User: The target is phosphoribosyl-ATP pyrophosphatase from Pseudomonas putida: MSDTLNRLAEVLEERKQAAPDSSYVASLYHKGLNKILEKLGEESVETIIAAKDAQISKDYSDVIYETADLWFHSLVMLSALGQHPQAVLDELERRFGLSGHDEKAARQPSA

The starting antibody Fv, numbered sequentially along each chain, is: VH: QVQLVQSGAEVKKPGASVKVSCKAFGYTFTDYKIHWVRQAPGQGLEWVGWIRPKNGGTNYAQKFQGRVTMTRDTSISTAYMELSRLRSDDTAVYYCAREVYTIDTRRVFPYWGQGTMVTVSS VL: DIQMTQSPSSVSASVGDRVTIACRASQSKDDDLNWYQQRPGKAPQLLIYAASILASGVPSRFSGSGSGTDFTLTINSLQPEDFATYYCQQLTRKRATFGGGTKLEIK

Predicted structure:
């Protein structure tokens, strides 16, 4: 799982050196952050629509594909801002650990 | 290498049905949608619909709803399009095309079958 | 649904000319527009995707531009092999829509 995010981050970094007319990602970097953010918003809406459609059709393929698009454009945004997806994973992990540590610390005085 | 190979030309009478096949080579058949596009002689491209081979899900253009059925056989990596109650204006070349969507692209049809001529005449 | 309108329906031009073909979408679908080239008797071939990105092996005399509802395909120095019909396409997760096509004829 984390290997896929690492591999994707490497590819996104490599595409910063690619010609804008040779790759979709390279074209996004060329157009700039505002274009990347526009695409992120679009994919958020498409993900919502795909989820509503799946409730009726019972075909969940599109919600997976649109969620992948949403994650993908989030990673492009992070890469354009010089951030690695591990930073997001570290924040999520902190929330697991902080919640557990805070509960234990509050309940168990030191011996 | 990716290849789509279609069944041979068909001659049908009005009112009959035709079933065109599209056999996929060089990739995991269940990973990608197969679209069907037709072209009447001297006319433009007309989208018929798609099938998702993984689960058999389909979506058809409104014009063909009720007359077209798309199926697949994953054991032989083959998609099918069946068109019923044929009429003379269904005479066309029918293409299958594989949708691709990768990190470097948006949704595109880079791979097409060779086309299947279906002639409907009395 | 999205409708795609191409203009002109045909164009006559000479080798070396610059040719511009227009495509309008009925709804805004920024940069999700594809172009295909179809030579007589052949299946269509992908030419441009995401409005402006050249497919592999496509000569640099081809270019695409536009966003929103208005898109153009430009051939900057027409060659004899460019004699074909060109189609724009909107392709979403649910459906595909092609423009009516533009036939490019050599004078």
């Amino acid at each position: 799982m984390s290997d896929t995010l690492n591999r994707l981050a490497e590819v996104l970094e490599e595409r910063k050196q690619a010609a804008p007319d040779s790759s979709y990602v390279a074209s996004l970097y060329h157009k700039g952050l505002n274009k990347i953010l526009e695409k992120l918003g679009e994919e958020s809406v498409e993900t919502i629509i795909a989820a509503k459609d799946a409730q009726i059709s019972k075909d969940y393929s599109d919600v997976i594909y649109e969620t992948a698009d949403l994650w993908f454009h989030s990673l492009v945004m992070l890469s354009a801002l010089g951030q690695h997806p591990q930073a997001v994973l570290d924040e999520l992990e902190r929330r697991f650990g902080l919640s557990g540590h805070d509960e234990k610390a509050a309940r168990q005085p030191s011996a | 290498q990716v290849q789509l190979v279609q069944s041979g030309a068909e001659v049908k009478k009005p009112g009959a049905s035709v079933k065109v096949s599209c056999k996929a080579f060089g990739y995991t058949f269940t990973d990608y949608k197969i679209h069907w596009v037709r072209q009447a002689p001297g006319q433009g491209l007309e989208w018929v619909g798609w099938i998702r081979p993984k689960n058999g899900g389909t979506n058809y253009a409104q014009k063909f709803q009720g007359r077209v059925t798309m199926t697949r056989d994953t054991s032989i990596s083959t998609a099918y399009m069946e068109l019923s109650r044929l009429r003379s204006d269904d005479t066309a070349v029918y293409y299958c095309a594989r949708e691709v969507y990768t990190i470097d692209t948006r949704r595109v049809f880079p791979y097409w079958g060779q086309g299947t001529m279906v002639t409907v005449s009395s | 649904d999205i409708q795609m309108t191409q203009s002109p329906s045909s164009v006559s031009a000479s080798v070396g000319d610059r040719v511009t073909i227009a495509c309008r979408a009925s709804q805004s679908k920024d940069d999700d527009l594809n172009w295909y080239q179809q030579r007589p008797g052949k299946a269509p071939q992908l030419l441009i995707y995401a409005a402006s990105i050249l497919a592999s092996g496509v000569p640099s005399r081809f270019s695409g531009s536009g966003s929103g509802t208005d898109f153009t395909l430009t051939i900057n120095s027409l060659q004899p092999e460019d004699f074909a019909t060109y189609y724009c396409q909107q392709l979403t997760r649910k459906r595909a829509t092609f423009g009516g096509g533009t036939k490019l004829e050599i004078k």

Model: All structures and binding effects here are computed rather than measured, and may be mistaken.

User: Heavy-chain Arg106 rests against target Tyr24 and forms a salt bridge with Glu43, close to Lys39. Can Arg106Pro be regarded as beneficial for engaging the target?

Model: Yes, it is predicted to be beneficial, and the variant becomes the incumbent, the design that further edits build on. Proline keeps the Tyr24 contact but gives up the salt bridge. Relief from repulsion by target Lys39, or a stiffer loop, may outweigh that loss.

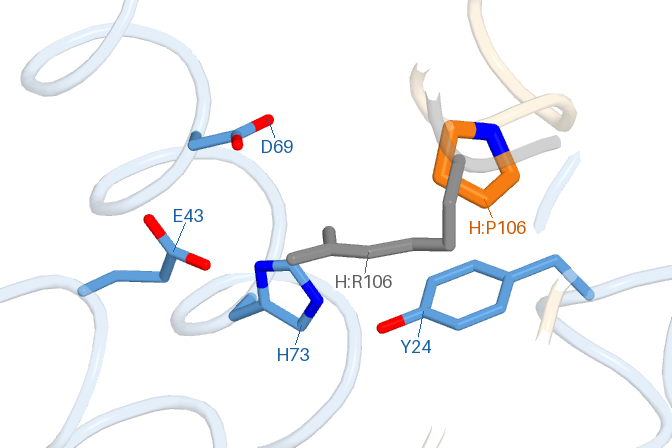
Heavy-chain Arg106Pro, with the old side chain gray, the new one orange, and target Tyr24, Glu43, Asp69 and His73 blue. Throughout, dashed lines are the polar contacts of just the one model drawn; the text follows the consensus of the predictions, so the two can differ.

User: Heavy-chain Tyr101 touches target Tyr65, light-chain Asp30 pairs with target Lys35, and light-chain Ile53 lies along target Asp21 to Tyr24. Does heavy-chain Tyr101Pro + light-chain Asp30Tyr + light-chain Ile53Met gain or lose affinity?

Model: It loses a great deal of predicted affinity, so the incumbent stays. Pro101 and Met53 keep the same partners, while Tyr30 trades the salt bridge for contact with target Glu38, Lys39 and Glu42. Light-chain Leu54 loses its backbone hydrogen bond to target Asp21. The missing polar links may matter, but no single edit can be blamed.

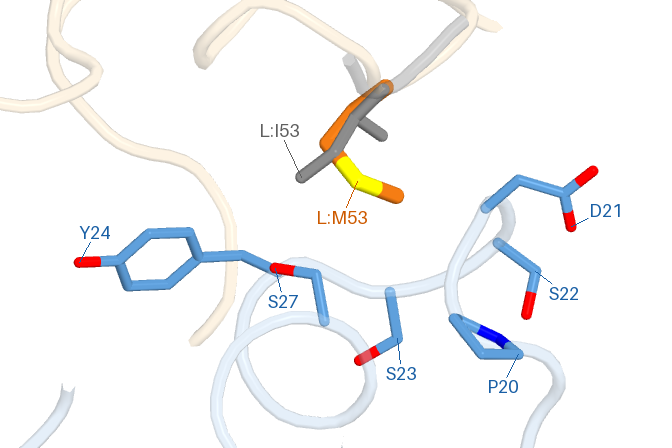
Light-chain Ile53Met beside target Pro20 to Tyr24 and Ser27.

User: Light-chain Leu54 makes that backbone bond to target Asp21. Good or bad for binding: Leu54His?

Model: Neither, as modelled, and it is not kept. Histidine retains the bond and adds another to Asp21, while heavy-chain Arg107 loses its salt bridge to target Glu66. A link between backbones probably depends little on the side chain.

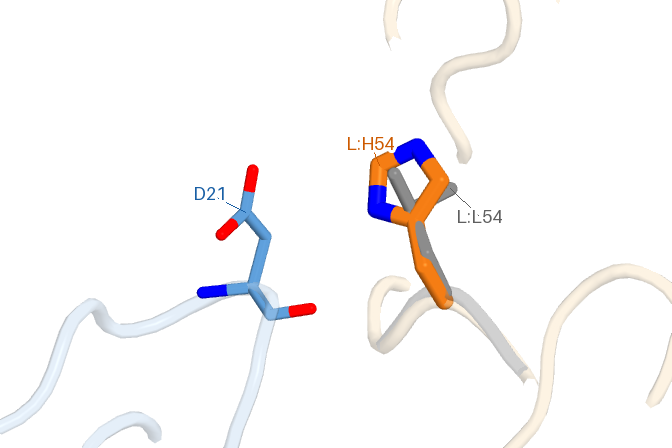
Light-chain Leu54His with target Asp21.

User: Heavy-chain Arg107 leans on target Tyr65 and pairs with Glu66, while light-chain Asp30 pairs with target Lys35. Is heavy-chain Arg107Gly + light-chain Asp30Ser beneficial?

Model: No, it is predicted to be detrimental and is dropped. Gly107 makes no lasting contact, and Ser30 hydrogen-bonds to target Lys39. Removing arginine's packing and charge beside an acidic surface is a plausible cause, though the edits are not separated.

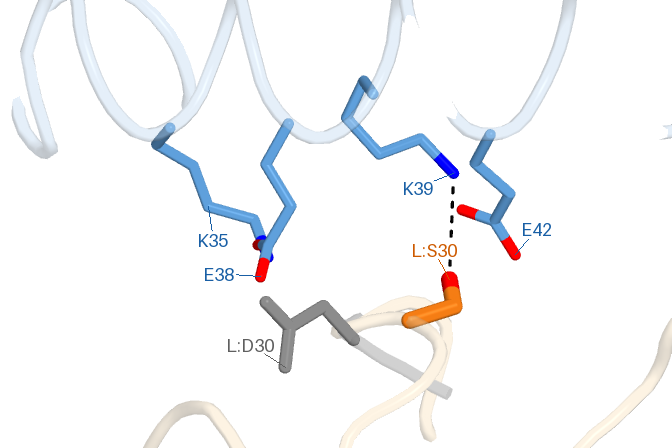
Light-chain Asp30Ser with target Lys35, Glu38, Lys39 and Glu42.

User: Light-chain Asp30 pairs with target Lys35 but sits near Glu38. Light-chain Asp32 pairs with target Lys39, and light-chain Ile53 covers target Asp21 to Tyr24. Tell me whether Asp30Ser + Asp32Lys + Ile53Val gains or loses affinity.

Model: It gains predicted affinity and becomes the incumbent. Ser30 has no stable partner, Lys32 grazes target Glu46, and Val53 touches target Ser22 and Ser23. Salt bridges disappear, so the contacts do not readily explain the gain. Less negative charge near the target's glutamates might help, but the credit belongs to the set.

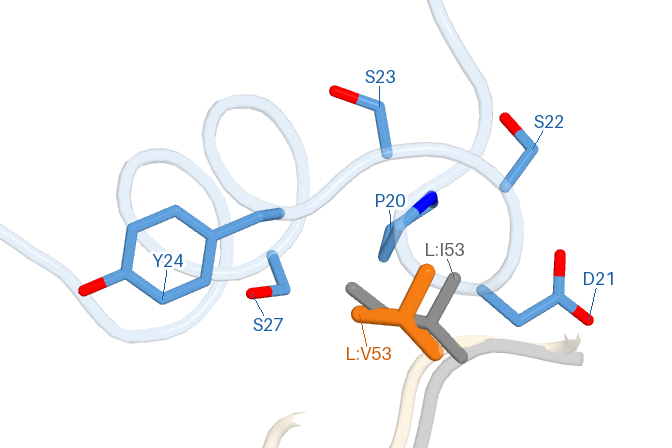
Light-chain Ile53Val beside target Pro20 to Tyr24 and Ser27.

User: Light-chain Lys94 forms a salt bridge with target Asp53. Good or bad for binding: Lys94Arg?

Model: Neither good nor bad in the prediction, so lysine stays. Arginine makes the same bridge, suggesting that either positive side chain serves.

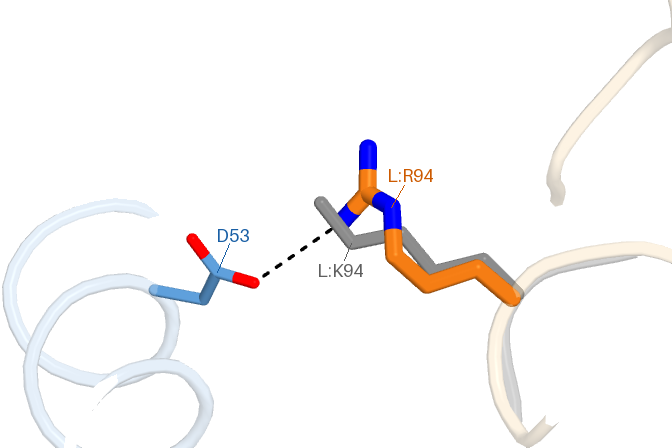
Light-chain Lys94Arg with target Asp53.

User: Heavy-chain Val100 and light-chain Lys29 have no lasting target contact, and light-chain Lys32 grazes target Glu46. Can heavy-chain Val100Ser + light-chain Lys29Ile + light-chain Lys32Asn be regarded as beneficial?

Model: No, it is computed to be inconsequential, and the incumbent stands. Ser100 has no partner, Ile29 brushes target Glu42, and Asn32 hydrogen-bonds to target Lys39 and Glu42. Heavy-chain Asp104 loses hydrogen bonds to target Ser23, Tyr24 and Val25, so gains and losses may cancel.

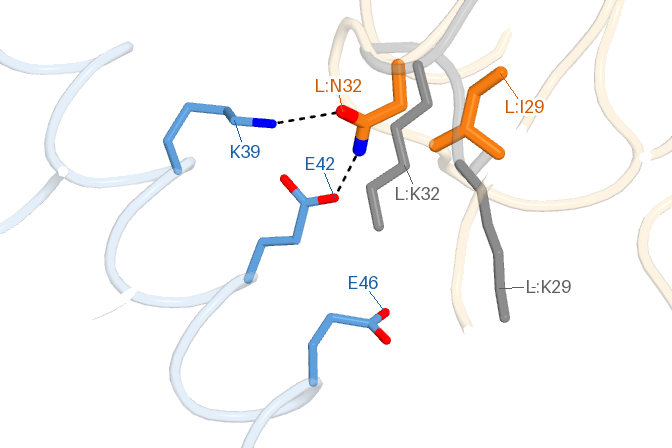
Light-chain Lys29Ile + Lys32Asn with target Lys39, Glu42 and Glu46.

User: Returning to light-chain Lys94 and its bridge to target Asp53, does Lys94Leu gain or lose affinity?

Model: Neither; predicted affinity is about the same, and the edit is set aside. Leucine only skims Asp53. The bridge seems dispensable, perhaps because light-chain Arg93 also engages this acidic patch.

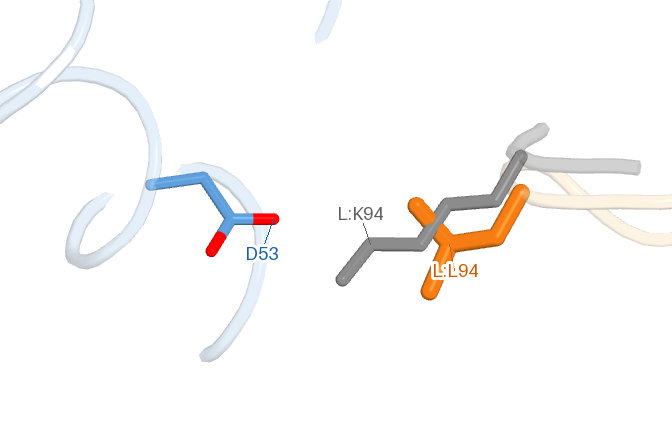
Light-chain Lys94Leu with target Asp53.

User: Heavy-chain Lys54 has no stable contact with the target. Good or bad for binding: Lys54Ser?

Model: Neither, by the prediction, and the incumbent remains. Serine finds no partner either, which probably explains the indifference.

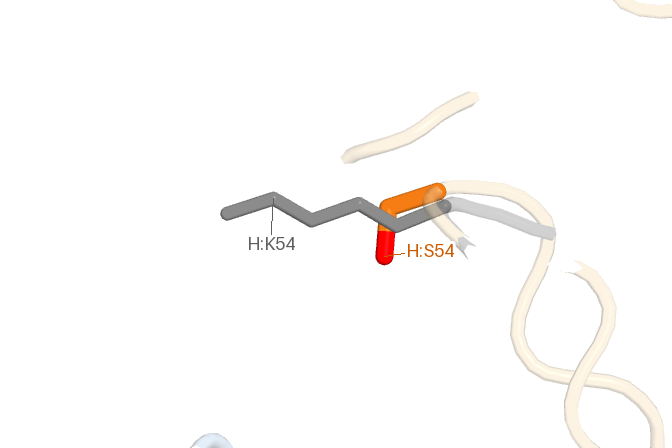
Heavy-chain Lys54Ser, with no target residue near enough to draw.

User: Light-chain Thr92 lacks a lasting contact, while Lys94 pairs with target Asp53. Is light-chain Thr92Asn + Lys94Leu beneficial?

Model: No, it is expected to be inconsequential and is not carried forward. Asn92 stays unengaged and Leu94 hardly reaches Asp53, again suggesting that this bridge is optional.

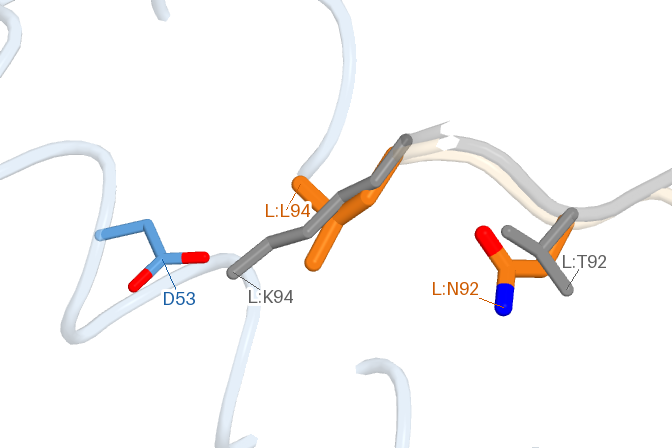
Light-chain Thr92Asn + Lys94Leu with target Asp53.

User: Heavy-chain Val100 and Val108 both lack persistent target contacts. Tell me whether Val100Ser + Val108Thr gains or loses affinity.

Model: It gains modelled affinity and becomes the incumbent. Neither new residue holds the target. Heavy-chain Arg107 regains its bridge to target Glu66, while heavy-chain Asp104 loses hydrogen bonds to target Ser23, Tyr24 and Val25. An indirect shift in the loop is possible, but the contacts leave the cause open, and neither edit is tested alone.

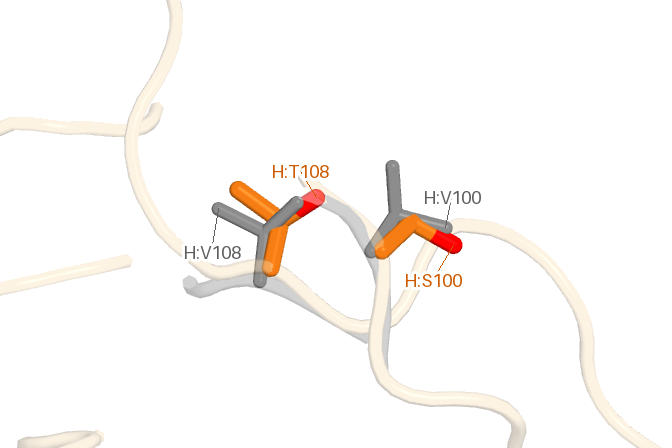
Heavy-chain Val100Ser + Val108Thr, with no target residue near enough to draw.

User: Heavy-chain Arg52 bridges target Asp59 and Asp62 and touches Ser61, while light-chain Asp31 pairs with target Lys35. Good or bad for binding: heavy-chain Arg52Glu + light-chain Asp31Glu?

Model: Bad, according to the prediction, so both are discarded. Glu52 hydrogen-bonds to Ser61 but puts negative charge beside both aspartates. Glu31 keeps the Lys35 bridge and adds one to target Lys31, making the charge reversal at heavy-chain position 52 the likelier cause.

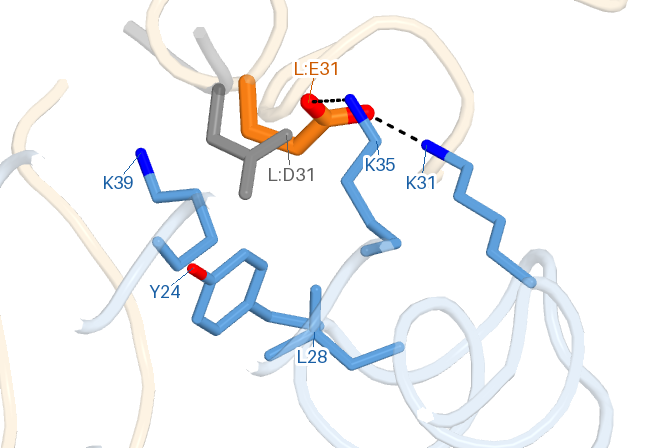
Light-chain Asp31Glu with target Tyr24, Leu28, Lys31, Lys35 and Lys39.

User: Light-chain Lys32 now lightly touches target Lys39 and Glu43. Can Lys32Asn alone be regarded as beneficial?

Model: No, its predicted effect is inconsequential, and lysine is retained. Asparagine makes no lasting contact, so probably little is at stake in this exchange.

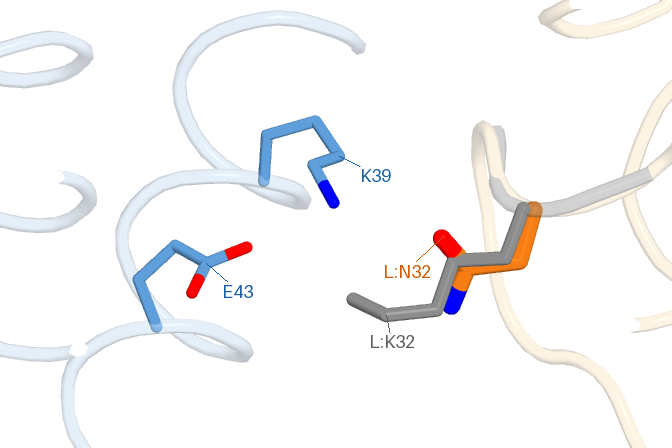
Light-chain Lys32Asn with target Lys39 and Glu43.

User: In the light chain, Lys32 has those same faint contacts, Lys94 pairs with target Asp53, and Arg95 has no stable partner. Does Lys32Asp + Lys94Leu + Arg95Ser gain or lose affinity?

Model: Neither; computed affinity is essentially unchanged, and the incumbent holds. Asp32 brushes target Tyr24 and Lys39, while Leu94 and Ser95 are unengaged. Light-chain Ser30 gains hydrogen bonds to target Glu38 and Glu42, possibly offsetting the salt bridges lost at light-chain positions 31 and 94.

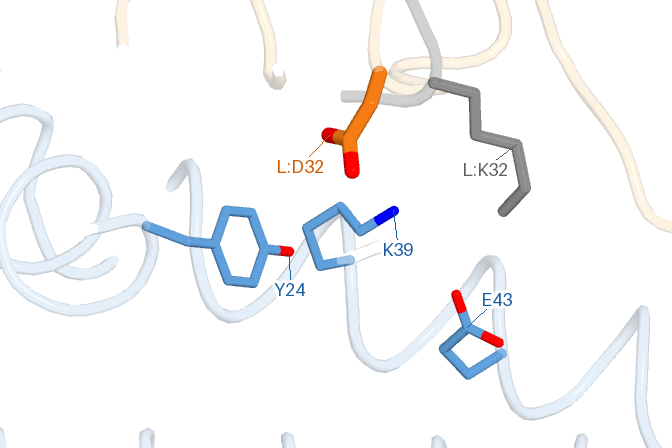
Light-chain Lys32Asp with target Tyr24, Lys39 and Glu43.

User: Which design is best overall, and what does this target want from a binder?

Model: The best carries heavy-chain Val100Ser + Arg106Pro + Val108Thr and light-chain Asp30Ser + Asp32Lys + Ile53Val. It is predicted to bind far better than the start, with a confidently modelled interface.

Its sequence is: VH: QVQLVQSGAEVKKPGASVKVSCKAFGYTFTDYKIHWVRQAPGQGLEWVGWIRPKNGGTNYAQKFQGRVTMTRDTSISTAYMELSRLRSDDTAVYYCARESYTIDTPRTFPYWGQGTMVTVSS VL: DIQMTQSPSSVSASVGDRVTIACRASQSKSDKLNWYQQRPGKAPQLLIYAASVLASGVPSRFSGSGSGTDFTLTINSLQPEDFATYYCQQLTRKRATFGGGTKLEIK

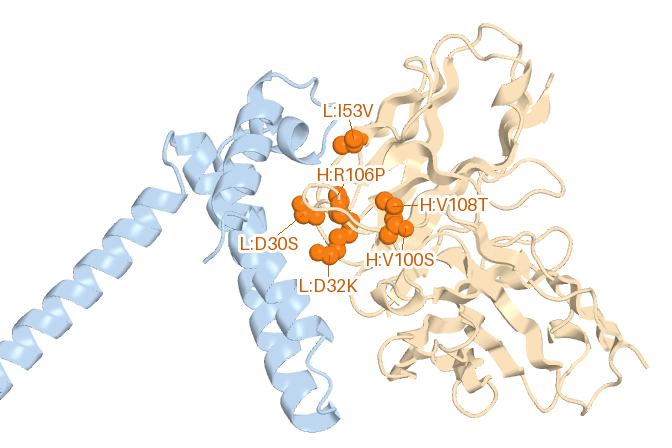
The whole final complex, with the target pale blue, the binder pale orange and the changed side chains as orange spheres.

The predictions favor positive side chains facing the target's acidic surface: heavy-chain Arg52 at target Asp59 and Asp62, heavy-chain Arg107 at target Glu66, and light-chain Arg93 at target Glu46, Asp53 and Glu66. Acidic heavy-chain Asp104 and light-chain Asp31 meet target Arg15 and Lys35, respectively.

Aromatic and nonpolar side chains supply packing. Heavy-chain Tyr101, Ile103 and Pro106 meet target Tyr65, Leu8 and Tyr24, respectively, and proline is the only edit shown to help on its own. Light-chain Ala50, Val53 and Leu54 line target Asp21 to Tyr24. Several of these positions, including light-chain Arg93 and heavy-chain Asp104, are never varied, so their importance is inferred from contacts alone.

Light-chain positions 32 and 94 appear tolerant. With the caution that each comes from a combined step, the predictions argue against an acid at heavy-chain 52, glycine at heavy-chain 107, and heavy-chain Pro101 together with light-chain Tyr30 and Met53.